# Side-chain swaps in a nanobody against phospholipase D

The target was phospholipase D from Pseudomonadota, possibly a single domain of it: MIRIIGLAAALSVSCAAQAAPGVEVGFSPEGSARALVLQVIGEARRSIQVLAYAFQAQDVTEALVAAQRRGVEVRVVVDKDRNTGKASRAAMDFAVRNGVALRTNARFHLHHDKTIIVDVSTVQTGSFNFAPSAETKNSENVVVIREMPEVAARFLSHWQSRWSGGVPYRGQ

The starting design was a 116-residue nanobody: QLQLVESGGGLVQAGGSMRLSCAASGSISDVFMGWHRQAPGKQRELVAAIIPDFKDYDDSVKGRFTISRDNTKNTVYLQMNSLKVEDTAVYYCARLEDDDSSKFYWGQGTQVTVSS

Predicted complex (target, then binder):
Amino acid sequence: MIRIIGLAAALSVSCAAQAAPGVEVGFSPEGSARALVLQVIGEARRSIQVLAYAFQAQDVTEALVAAQRRGVEVRVVVDKDRNTGKASRAAMDFAVRNGVALRTNARFHLHHDKTIIVDVSTVQTGSFNFAPSAETKNSENVVVIREMPEVAARFLSHWQSRWSGGVPYRGQ
Amino acid sequence: QLQLVESGGGLVQAGGSMRLSCAASGSISDVFMGWHRQAPGKQRELVAAIIPDFKDYDDSVKGRFTISRDNTKNTVYLQMNSLKVEDTAVYYCARLEDDDSSKFYWGQGTQVTVSS
Repeated sequence: MIRIIGLAAALSVSCAAQAAPGVEVGFSPEGSARALVLQVIGEARRSIQVLAYAFQAQDVTEALVAAQRRGVEVRVVVDKDRNTGKASRAAMDFAVRNGVALRTNARFHLHHDKTIIVDVSTVQTGSFNFAPSAETKNSENVVVIREMPEVAARFLSHWQSRWSGGVPYRGQ
Repeated sequence: QLQLVESGGGLVQAGGSMRLSCAASGSISDVFMGWHRQAPGKQRELVAAIIPDFKDYDDSVKGRFTISRDNTKNTVYLQMNSLKVEDTAVYYCARLEDDDSSKFYWGQGTQVTVSS
């Protein structure tokens, strides 16, 4: 007499939960915008491209460096003039020192994007500058568009044009 | 009108190799090109992507598959090595059109069948 106990527990749903297309939203100063930005970076497995205006937030920069250390290819393009201050230089120097490829772009009045593209499939965008004021003080919105490769490809083509026009940042 | 024509699919035994080609009727030199696949009963998934400064691969094929382009022939390739039964799918070539930012062009697909 053979009992079929635990056979239902052997069902591995290894792929079903990871790839569902969807949209998530988060807000500041309530905390969910910051949480989503960090979550999207933390989930990266292969690649990250960043478009930024202000690039100053220590936690975001640390997350990008951690992804680089995991073997994720991280590339960042930021506005040139907005990032000449002490906080921006500290963030950019830390990123570059730890292997993140970073460029500044001065070809527009403002390089005003606030966007992260992950694994050619997921896009974070919205009003959230990568700066402490966007985390805890400003009213901000974040949208994450998950597992939509066609949307990610559009943002990646946009990123490519800004990256190609950027100047490598070497640090201090 | 832009056209994408895939070729090179067919039947192959596990452990074997196969090269897919995607011939475009226009220039591919500065645009996003990709290979997707769709297995029976599954959603179409990105397998490999190429733009001027970047290549990317799904984790399930990294190290086994290589995407490349020949801009003089307007052709994108997918070299598939160490093929597994799980790689069985219809493989589609995709191109993002810069002149028409609302369009994402697909080829007709080519069947790849990996037998054990």

Every structure and binding outcome described here was computed, and none was measured. Residues are numbered sequentially along each chain, without an antibody numbering scheme.

In the starting model, binder F32 in CDR1 lay against target V120, A153 and L156, and framework L46 also touched target V120. In CDR2, I51 and D53 met target Q160, while F54 rested on target S47, E73 and V120. Binder D56 and D59 formed salt bridges with target R46 and R45, respectively. CDR3 placed L96, S101 and F104 along the target helix bearing E150, A153 and R154. Each round altered the best design so far, called the baseline, and was judged against it.

1. I51L/S102R had a negative predicted effect and was set aside. Binder I51 had leaned on target L156 and Q160, while S102 only grazed target R154. The variant could not be placed reliably, so the cause was uncertain. An arginine may have been repelled by target R154, or leucine's different branching may have fitted the helix less well.

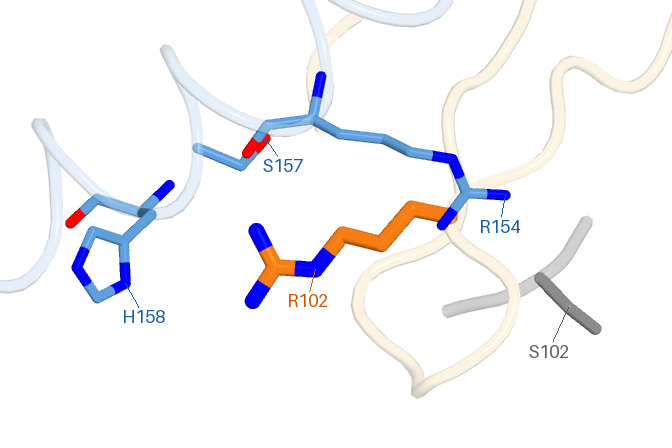
S102R is overlaid on the earlier pose near target R154, S157 and H158, with the old side chain gray, the new one orange and target residues blue. Dashes in these pictures mark polar contacts in a single prediction; the text follows the consensus of the predictions, so the two can differ.

2. I51L/D56Y was predicted to be very damaging, and the baseline stood. Tyrosine removed the charge that had paired binder D56 with target R46, while leucine reshaped the side chain facing target L156 and Q160. No dependable pose emerged, and this round could not separate the two swaps.

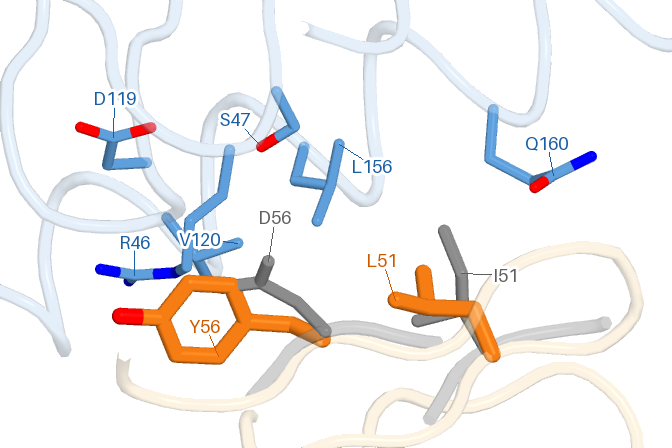
I51L/D56Y is superimposed on the earlier pose among target R46, D119, V120, L156 and Q160.

3. E97S was expected to help and was carried forward. The CDR3 glutamate had made no lasting contact, whereas serine formed hydrogen bonds with target R154, including a backbone bond. A small polar residue apparently let the loop meet this arginine in a way the longer one had not, despite its complementary charge.

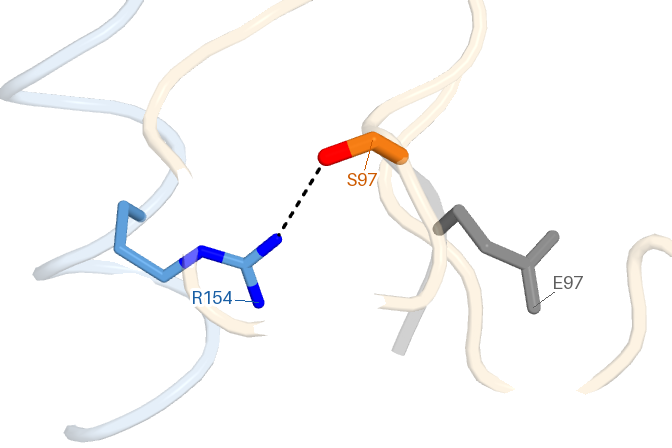
E97S is shown beside target R154.

4. D56Y alone was expected to hurt badly and was dropped. The binder's aspartate had formed a salt bridge with target R46 and touched target V120, and its replacement left no trustworthy pose. This baseline probably relied on the charge pair.

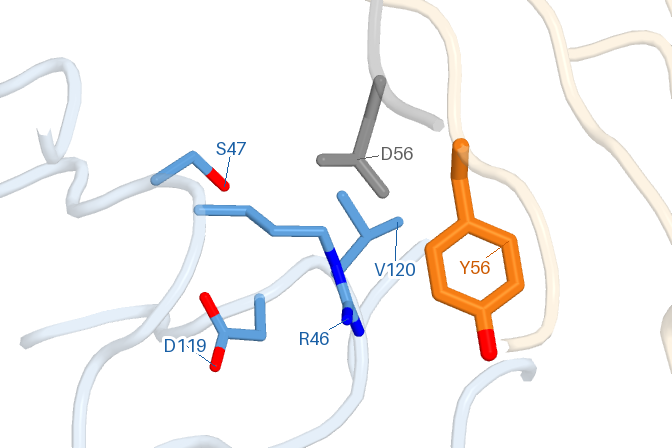
D56Y appears with target R46, S47, D119 and V120.

5. For L96N/D99G, the predicted effect was strongly negative, and neither swap was kept. In the baseline, binder L96 lay against target A153 and R154, and D99 made a backbone hydrogen bond to that arginine. The variant's placement was uncertain. Polar asparagine may have spoiled the nonpolar contact, or glycine may have loosened CDR3.

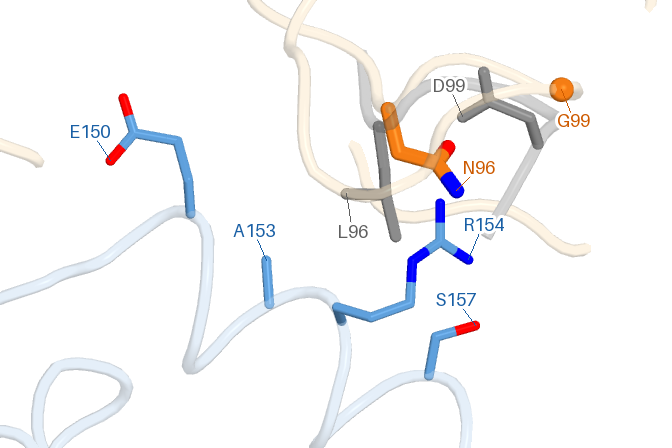
L96N/D99G is laid over the earlier pose beside target E150, A153, R154 and S157.

6. F54I/Y57L was predicted to be advantageous and became the baseline. Binder F54 had touched target S47, V120 and L156; isoleucine retained L156 and otherwise met target Q49, R75 and W159. Binder position 57 kept its hydrogen bond to target R46, a backbone interaction that did not require tyrosine. The repacking may have contributed, but neither swap was tested alone.

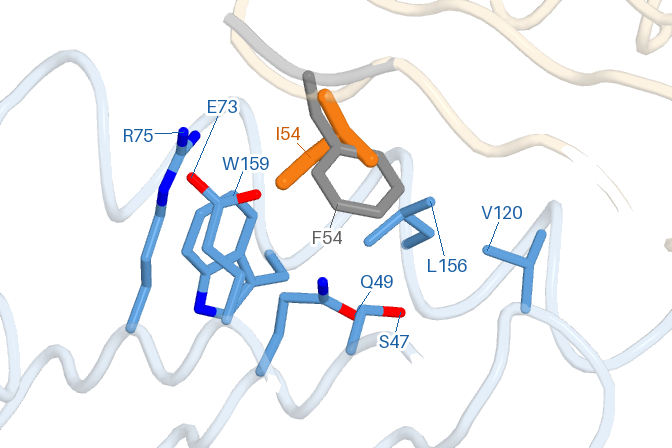
F54I is drawn among target S47, Q49, R75, V120, L156 and W159.

7. D56Y/S102V had a positive predicted effect, and both swaps were retained. Binder Y56 gave up the salt bridge but lay against target R46, D119 and V120, while V102 added target R154 to that position's contacts with E150 and V151. Elsewhere, binder I54 lost target L156, and binder K62 came against target R46 despite their like charges. The contrast with round 4 suggested that valine's nonpolar packing compensated for the lost charge pair, or that the altered CDR2 now accommodated tyrosine.

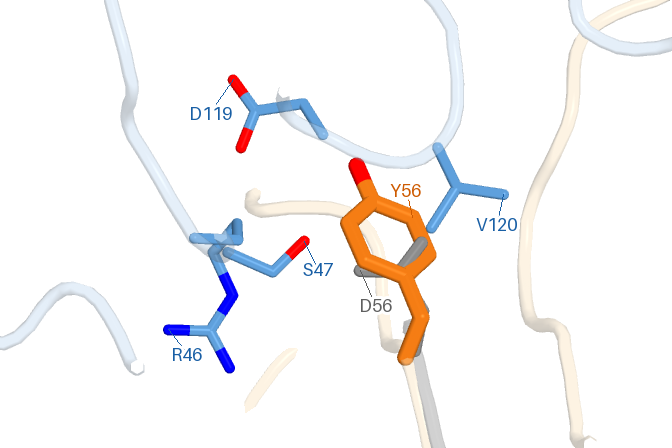
D56Y is seen next to target R46, S47, D119 and V120.

8. D53G/D99Y was predicted to be severely damaging and was discarded. Binder D53 had hydrogen-bonded to target R75 and Q160 and rested against Q160 and W163, while binder D99 had a backbone bond to target R154. No reliable complex was obtained. Glycine plausibly stripped away CDR2 contacts, although a bulky tyrosine could also have disturbed CDR3.

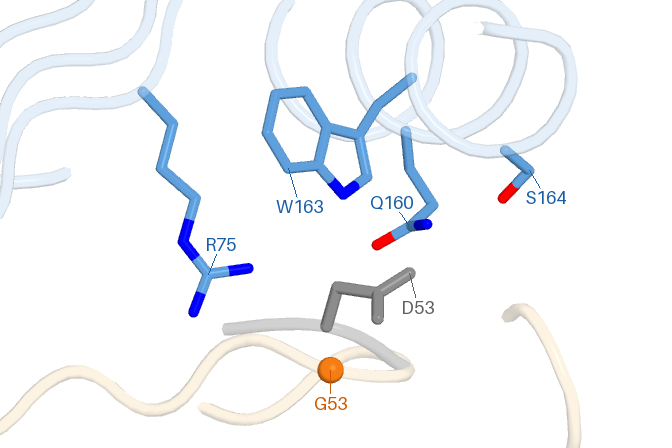
D53G is overlaid on the earlier pose with target R75, Q160, W163 and S164.

9. F32L/S101D was expected to hurt greatly, leaving the baseline unchanged. Binder F32 had covered target V120, A153 and L156, and S101 had made a backbone hydrogen bond to target R154. Without a credible pose, either reduced hydrophobic coverage or another charge in an already acidic CDR3 could have been responsible.

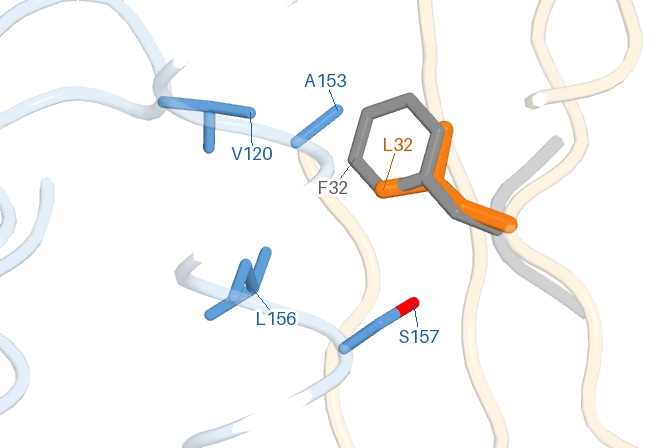
F32L is shown with target V120, A153, L156 and S157.

10. The predicted effect of I54H/L57Y was sharply negative, and the pair was rejected. Binder I54 had nestled against target Q49, R75 and W159, and L57 had a backbone bond to target R46. The variant's contacts could not be assigned. Because tyrosine had supported that bond earlier, the more polar histidine was the likelier cause, though it was not isolated.

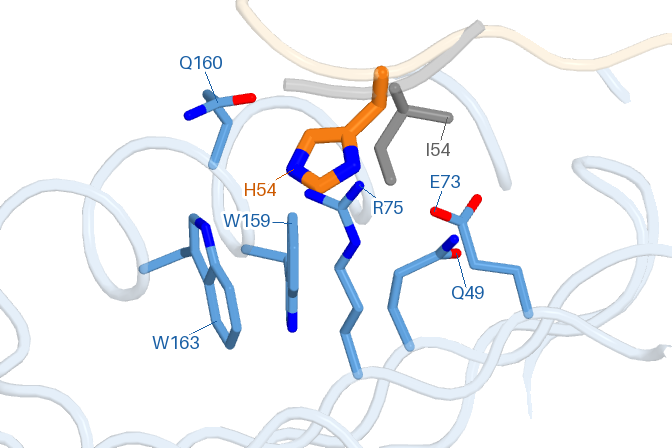
I54H is superimposed on the earlier pose near target Q49, E73, R75 and W159.

11. L96A/D99Q was predicted to be highly damaging and went no further. Binder Q99 preserved the backbone bond to target R154, but A96 reached only target A153, losing R154. Binder D30 and F32 gained contacts with target Q160 and S157, while binder L46, I51 and Y56 lost target V120, S157 and D119, respectively. Shortening the leucine may have shifted the whole interface.

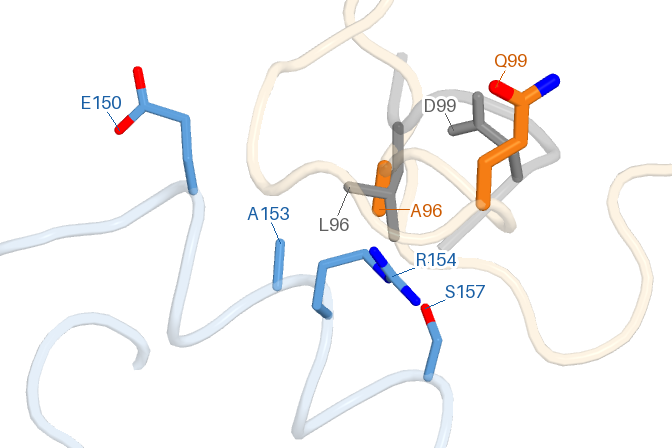
L96A/D99Q appears alongside target E150, A153, R154 and S157.

12. P52G/I54F was expected to help, and it gave the new baseline. Glycine only brushed target Q160, on which proline had rested, but the restored phenylalanine spread across target S47, Q49, E73, R75, V120 and L156. Binder D53 exchanged its hydrogen bonds to target R75 and Q160 for a salt bridge with R75. A more flexible backbone may have let the ring seat more fully.

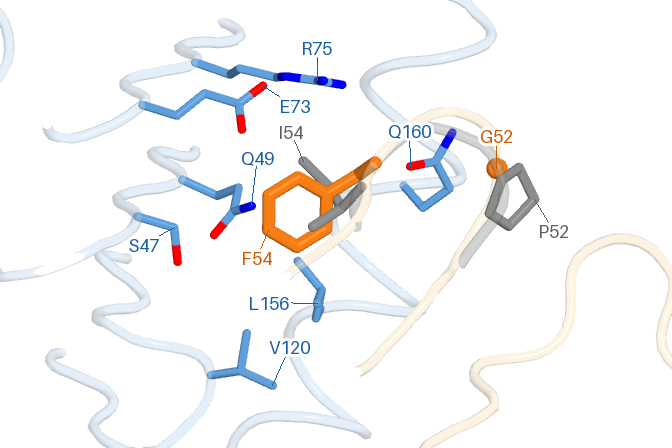
P52G/I54F is drawn with target S47, Q49, E73, R75, V120, L156 and Q160.

13. F32L alone was predicted to be tolerated, with essentially no change, so the baseline kept phenylalanine. Leucine held target A153 and L156 but lost V120. Binder Y56 gained a hydrogen bond to the backbone of target D119, and binder D59 lost a salt bridge with target R46. This pointed toward S101D as the problem in round 9, although the baseline had since changed.

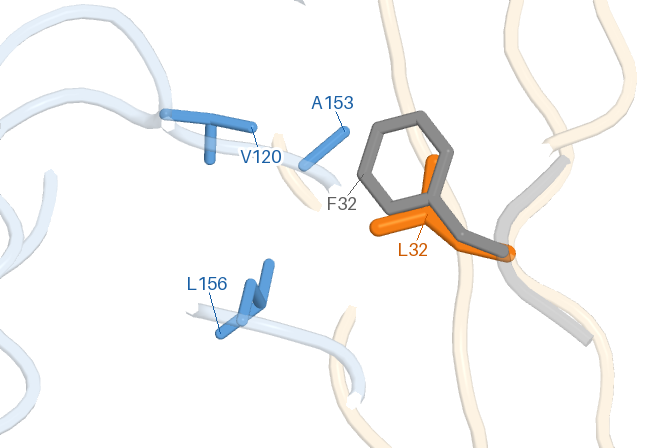
F32L is seen beside target V120, A153 and L156.

14. D53K/Y56A had a large negative predicted effect and was not adopted. Lysine reversed the charge that had paired with target R75, and alanine removed the ring lying on target R46, D119 and V120. Repulsion and lost packing were both plausible, but the modelled pose was too uncertain to distinguish them.

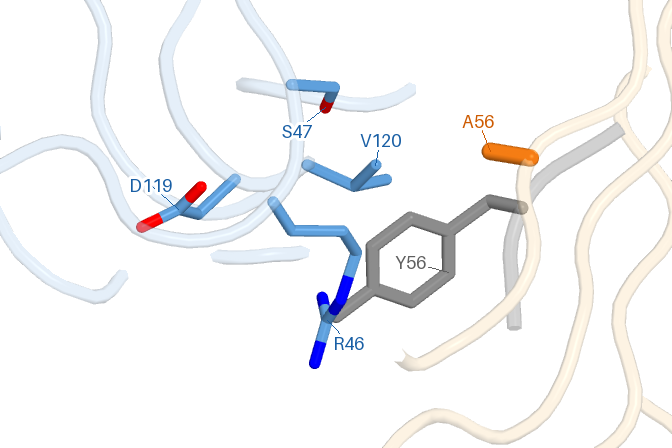
Y56A is shown among target R46, S47, D119 and V120.

15. L96W/D100E was expected to hurt severely, and the baseline remained. Binder L96 had fitted against target A153 and R154, whereas D100 scarcely reached that arginine. The variant found no convincing placement. Crowding by tryptophan seemed a likelier cause than the conservative acidic swap.

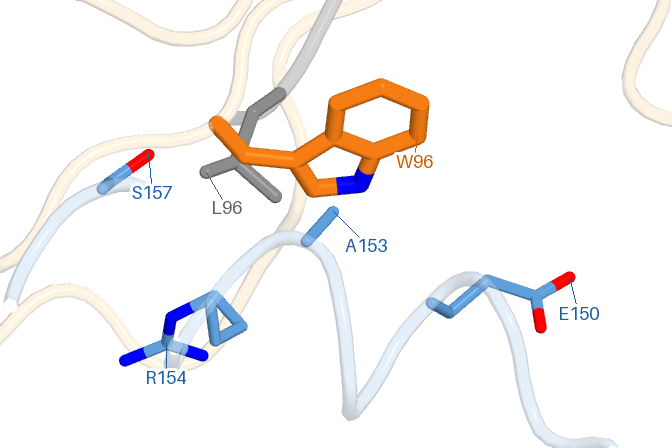
L96W appears near target E150, A153, R154 and S157.

The best design came from round 12 and was predicted to be far better than the start. It carried P52G/D56Y/Y57L/E97S/S102V, with position 54 back at phenylalanine.

Its sequence was: QLQLVESGGGLVQAGGSMRLSCAASGSISDVFMGWHRQAPGKQRELVAAIIGDFKYLDDSVKGRFTISRDNTKNTVYLQMNSLKVEDTAVYYCARLSDDDSVKFYWGQGTQVTVSS

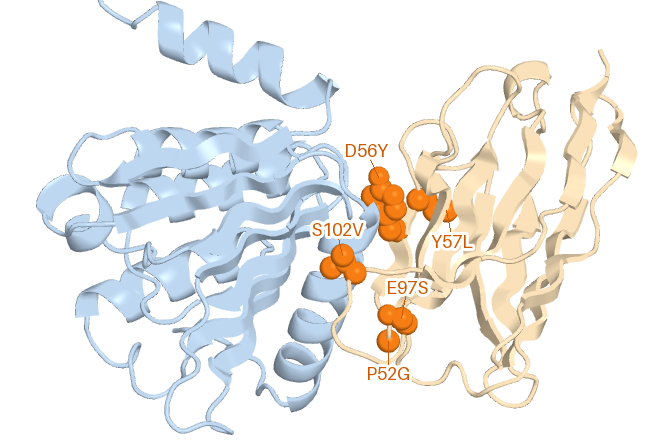
The final complex is shown with the target pale blue, the binder pale orange and side chains that differ from the start as orange spheres.

Taken together, the predictions favored a binder that held two neighboring regions of this target. In CDR2, they favored a hydrophobic residue at 54, best seen as phenylalanine alongside G52, and an acidic D53 facing target R75. Framework D59 complemented target R45 and R46. Binder position 56 accepted aspartate for charge pairing, or tyrosine for packing, the latter only in designs that also carried L57 and V102.

Along the target helix, the predictions favored surrounding R154 with hydrogen bonds from binder S97, D99 and S101 and with medium-sized nonpolar side chains at 96 and 102. Binder I51, F104 and either phenylalanine or leucine at 32 completed the packing. The changes to avoid, inferred from paired swaps, were polar, tiny or very bulky residues at binder position 96, glycine or lysine at 53, histidine at 54, leucine at 51, aspartate at 101 and arginine at 102.